# A minibinder for a DUF86 protein

Picture a tyrosine in a short loop, with a histidine close on either side. Helices bearing both hydrophobic and charged side chains flank that loop, and together they form our site on a DUF86 domain-containing protein from Planctomycetota.

Here is the target: MPRSEAQRLQDMRDACERIAGFLAGMDVDAFRADQRTIRAVLYDLVVLGEAAKGISPETRARFPHVPWKAVAGMKDVATHQYHGIMLELVWETVTVRVPELLRALT

And here is the starting binder, a helical miniprotein: NEKGEEPTPEELYDLLLKFRKEFIEAYKKGGDRKEIVDKVARKLLKELREKFADPESAEWIFEMYVSLMKKLPKSRVEELIKEQ

Every structure and binding outcome here is a computed estimate, and none has been measured. Each design mutates the best binder so far, the incumbent, and is judged against it.

## Binder helix 3 and the target helices

We begin with p.Glu10Gln+p.Glu56Asp+p.Tyr65Phe, which is predicted to be beneficial. The binder shifts: its residue 56 leaves target Lys69, and residues 10 and 65 make little contact. Meanwhile binder Tyr13 and Leu17 settle against target Ile85, so the gain may come from repositioning helix 1. This becomes the incumbent.

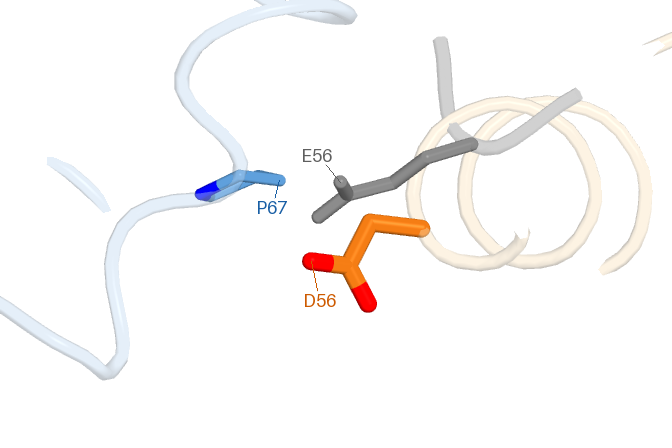
Binder p.Glu56Asp near target Pro67, with the old binder overlaid on the new pose; old side chains are gray, new ones orange and target residues blue. These views use one predicted model apiece and draw its polar contacts as dashes; a bond that most other predictions lack is treated as absent in the text.

With p.Trp60Asp+p.Leu68Asn, predicted affinity is far lower, and no reliable complex emerges. Binder Trp60 had rested against target Ala70 and Met74, and Leu68 against target Glu88. A small, charged aspartate probably cannot replace an indole on that nonpolar surface.

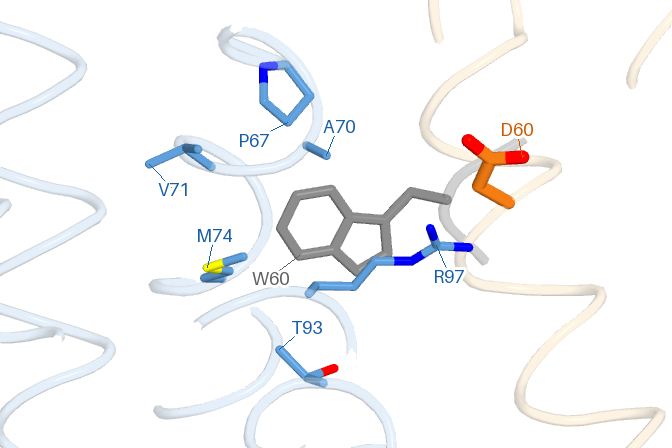
Binder p.Trp60Asp beside target Ala70, Met74, Thr93 and Arg97.

Next, p.Leu16Met+p.Met64Ile+p.Leu68Lys is predicted to be strongly deleterious, again without a dependable binding mode. All three binder positions had made contact: Leu16 with target Ile85, Met64 with target Glu92, Thr93 and Arg97, and Leu68 with target Glu88. We cannot single out a cause.

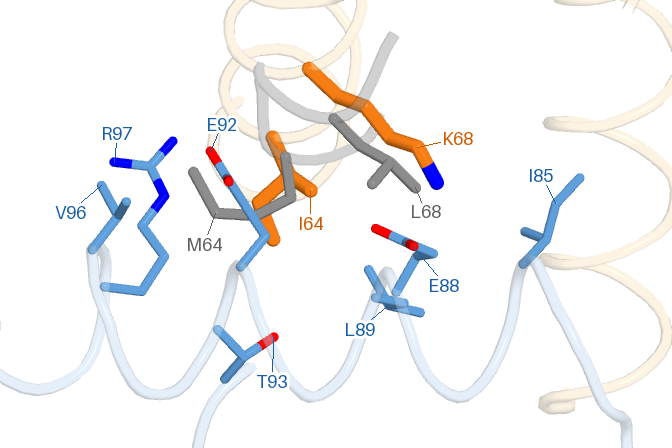
Binder p.Met64Ile+p.Leu68Lys facing target Glu88, Leu89, Glu92 and Thr93.

For p.Met64Ala+p.Leu68Gln, predicted affinity is higher. Binder residue 64 gives up target Thr93 and Arg97, and Ala64, Gln68 and Phe65 now gather around target Leu89. Perhaps the small alanine lets the helix sit closer, while glutamine suits the acidic surroundings. We carry both forward.

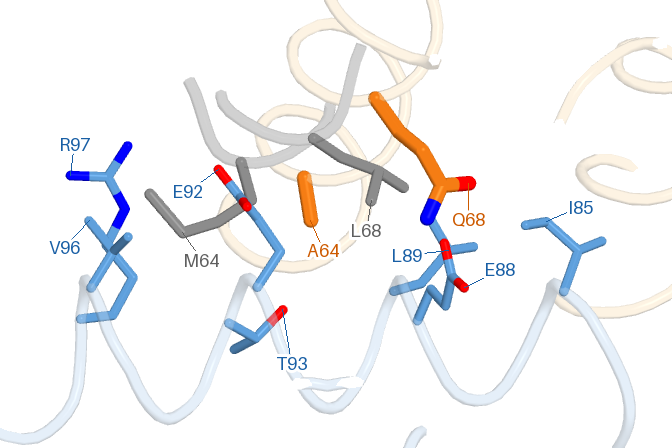
Binder p.Met64Ala+p.Leu68Gln facing target Glu88, Leu89 and Glu92.

The pair p.Glu6Ser+p.Ala64Val lowers predicted affinity sharply. Binder Val64 touches target Leu89 and Glu92 just as alanine did. Ser6 loses the salt bridge to target Lys53, though it also relieves a like-charge approach to target Asp76. That lost bridge could matter, as could valine's poor helix propensity.

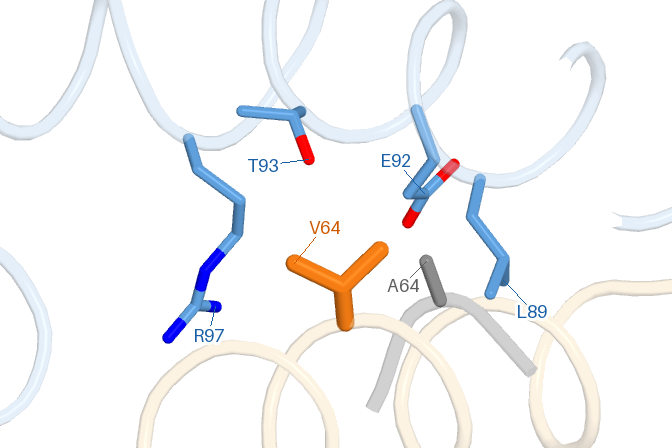
Binder p.Ala64Val beside target Leu89, Glu92 and Thr93.

## The histidine loop and its surroundings

Now p.Tyr13Val+p.Glu79Gln, which is predicted to be deleterious. Binder Tyr13 had spanned target His80, Tyr82 and Met86, whereas valine only grazes His80. Binder residue 79 has no lasting contact either way, so the missing ring is the likelier cause.

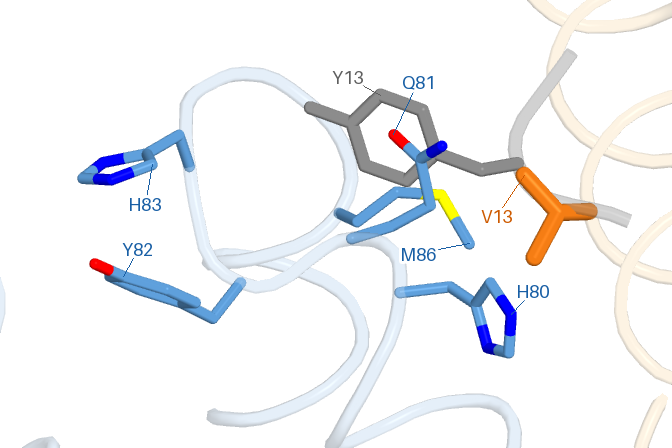
Binder p.Tyr13Val beside target His80, Tyr82 and Met86.

The combination p.Ser57Glu+p.Lys71His is predicted to be beneficial. Binder Ser57 had hardly reached the target; glutamate hydrogen-bonds to target His80, albeit near the like-charged Asp76. Binder His71 trades a salt bridge with target Glu92 for a hydrogen bond. Binder Tyr13 also gains hydrogen bonds to the backbone of target Gln81 and His83, which may secure the loop. We have a new incumbent.

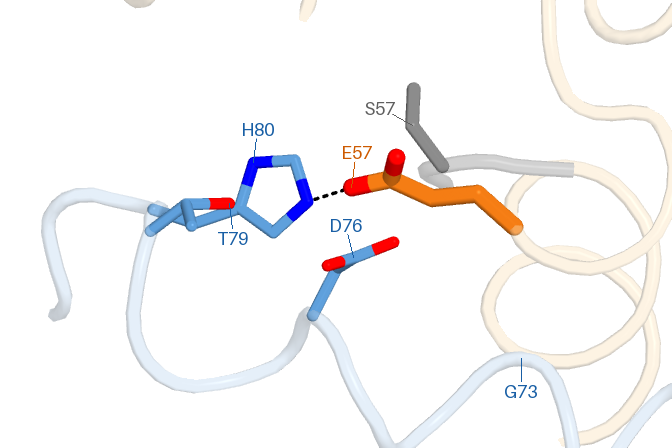
Binder p.Ser57Glu near target Asp76 and His80, with the old binder overlaid on the new pose.

## The charged borders

Predicted affinity falls steeply with p.Asp56His+p.Glu63Ile, and the binder finds no convincing placement. Binder Asp56 had formed a salt bridge with target Lys69, and Glu63 with target Arg97. Removing both acids plausibly leaves this basic border without partners.

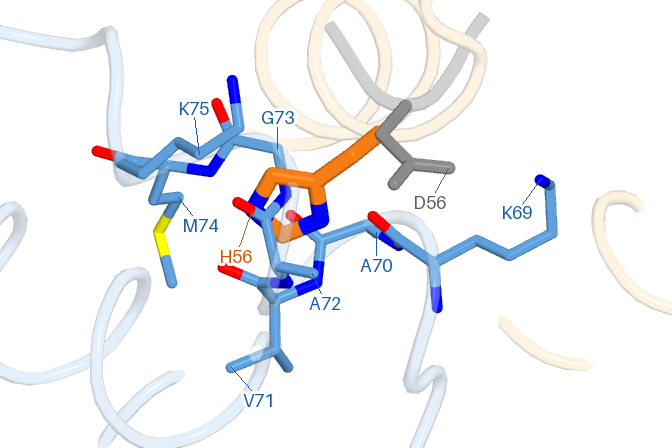
Binder p.Asp56His near target Lys69 and Ala70, with the variant overlaid on the earlier pose.

Then comes p.Glu63Asn+p.Gln68Leu, predicted to be strongly deleterious. Binder Asn63 loses the bridge to target Arg97. Leu68 adds contact with target Ile85 and Glu88, but the pose moves, and helix 1 loses contacts with target Gln81 and Met86. Extra local packing apparently cannot make up for those losses.

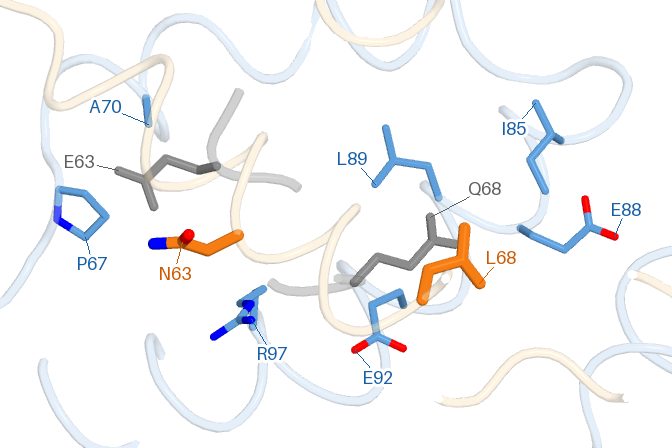
Binder p.Glu63Asn+p.Gln68Leu with target Ile85, Leu89, Glu92 and Arg97.

## Binder helix 1 and the start of helix 3

With p.Pro9Gln+p.Glu57Ser, predicted affinity is higher. Binder Pro9 had simply touched target Gln81; glutamine also reaches target His80 and hydrogen-bonds to the Gln81 backbone. The restored binder Ser57 gives up target His80 and hydrogen-bonds to Asp76, replacing a likely repulsion. Either mutation could contribute, and both join the incumbent.

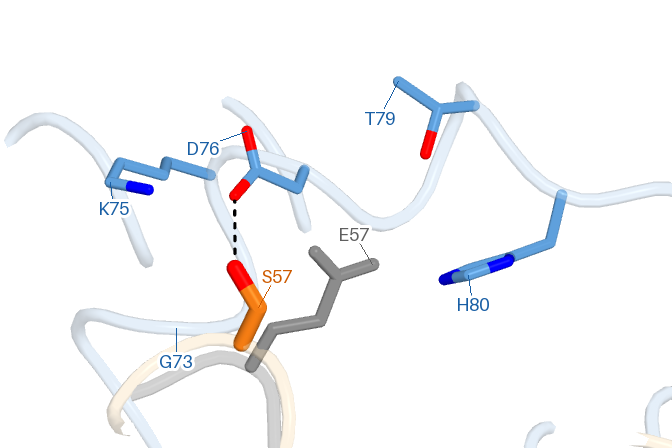
Binder p.Glu57Ser beside target Asp76 and His80.

Two added rings, p.Leu17Phe+p.Asp56Phe, give far lower predicted affinity and no trustworthy complex. Binder Leu17 had lain against target Ile85, and Asp56 against target Lys69. Phenylalanine may crowd the first site, and it offers no complementary charge at the second.

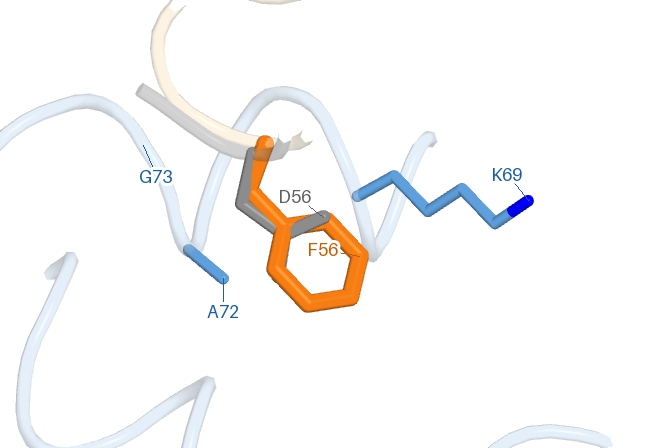
Binder p.Asp56Phe beside target Lys69, Ala72 and Gly73.

The model predicts p.Gln9Lys+p.Arg20Lys to be highly deleterious. Binder Lys9 still hydrogen-bonds to target Gln81 but leaves His80. Binder Lys20 keeps the bridge to target Glu88 but loses arginine's contact with Ile85. Binder Tyr13, Leu16 and Leu17 also lose contacts, suggesting that helix 1 loosens along its length.

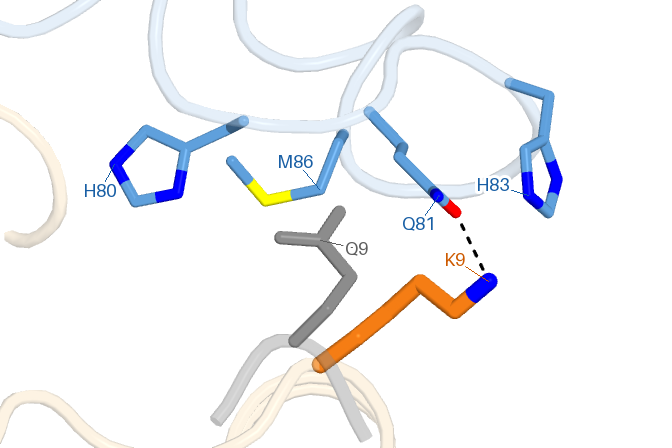
Binder p.Gln9Lys beside target His80, Gln81 and His83.

For p.Leu12Gln+p.Glu59Gly, predicted affinity is also much lower, and the pose is uncertain. Binder Leu12 had covered target Met86, and Glu59 had touched target Lys69 and Ala70. A polar amide may suit methionine poorly, and glycine both removes a side chain and tends to destabilize helices.

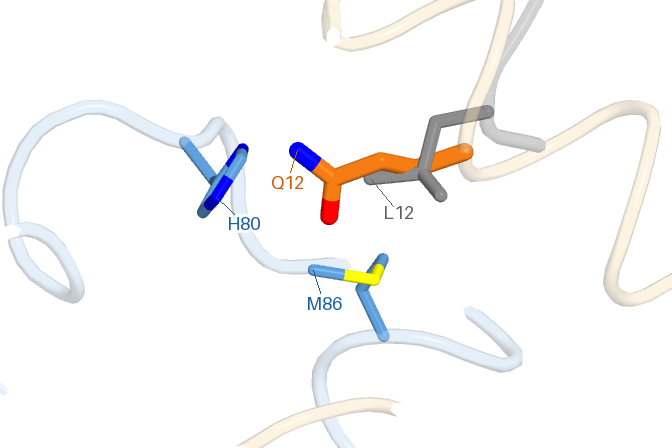
Binder p.Leu12Gln near target His80 and Met86, with the variant overlaid on the earlier pose.

## The face of binder helix 3

The pair p.Ser67Leu+p.Gln68Arg is predicted to be neutral. Binder Arg68 forms salt bridges with target Glu88 and Glu92, while the hydrogen bonds from binder residues 67 and 68 to Glu92 disappear. Gains and losses may cancel, and the incumbent stays.

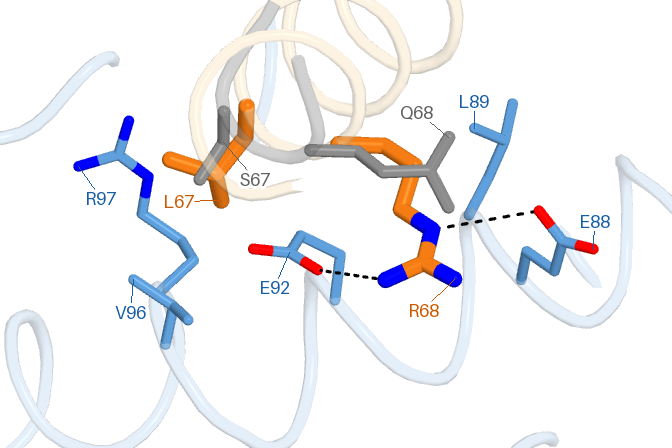
Binder p.Ser67Leu+p.Gln68Arg facing target Glu88, Leu89 and Glu92.

Predicted affinity is lower for p.Ala64Val+p.Phe65Tyr. Binder Val64 extends beyond target Leu89 to Glu92 and Thr93, and Tyr65 meets target Ile85 and Leu89 more fully than phenylalanine. Yet binder Leu16 and Trp60 lose target Met86, and Ser57 loses its bond to target Asp76. The added bulk may prop the interface open.

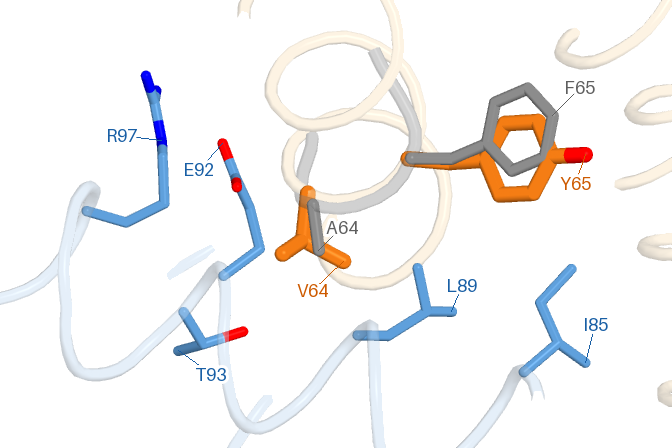
Binder p.Ala64Val+p.Phe65Tyr facing target Ile85, Leu89, Glu92 and Thr93.

The design p.Trp60Phe+p.Ser67Ala is predicted to be strongly deleterious. Binder Phe60 keeps target Ala70, Met74 and Val77 but misses Tyr82 and Met86, which tryptophan reached. Binder Ala67 cannot hydrogen-bond to target Glu92. Since the neutral design also lost that bond, the smaller ring is the stronger suspect.

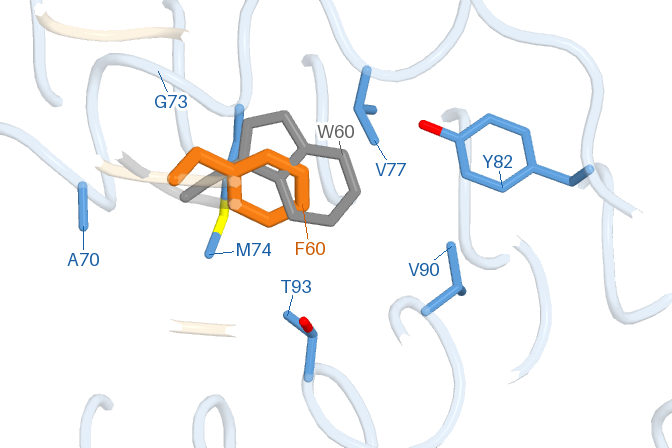
Binder p.Trp60Phe among target Ala70, Met74, Val77 and Tyr82.

## What this target wants

The overall best carries p.Pro9Gln+p.Glu10Gln+p.Glu56Asp+p.Met64Ala+p.Tyr65Phe+p.Leu68Gln+p.Lys71His. Its modelled interface is confident, and its predicted affinity is far higher than at the start.

Its sequence is: NEKGEEPTQQELYDLLLKFRKEFIEAYKKGGDRKEIVDKVARKLLKELREKFADPDSAEWIFEAFVSQMKHLPKSRVEELIKEQ

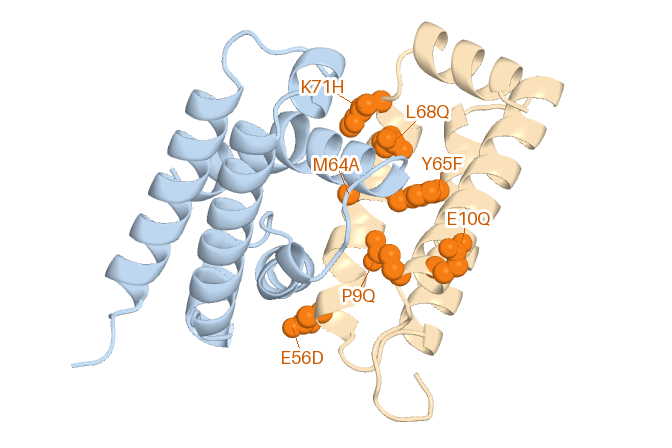
The final complex, with the target pale blue, the binder pale orange and side chains that differ from the start as orange spheres.

Because mutations always came in groups, preferences at single positions remain inferences. The predictions favor a hydrophobic center: binder Trp60 reaching from target Ala70 and Met74 to Tyr82 and Met86, and binder Leu12, Leu16 and Leu17 covering target Ile85 and Met86. They favor binder Gln9 and Tyr13 hydrogen-bonding to the target loop's backbone, and a small Ala64 against target Leu89.

Around that center, they favor complementary polar groups: binder Asp56 and Glu63 facing target Lys69 and Arg97, Arg20 facing target Glu88, Ser57 facing target Asp76, and Ser67, Gln68 and His71 facing target Glu92.

They disfavor shrinking the rings at binder positions 13 and 60, placing valine or isoleucine at 64, and removing the acids at 56 and 63. Above all, they favor keeping both binder helices seated together, since extra contacts on one can come with losses on the other.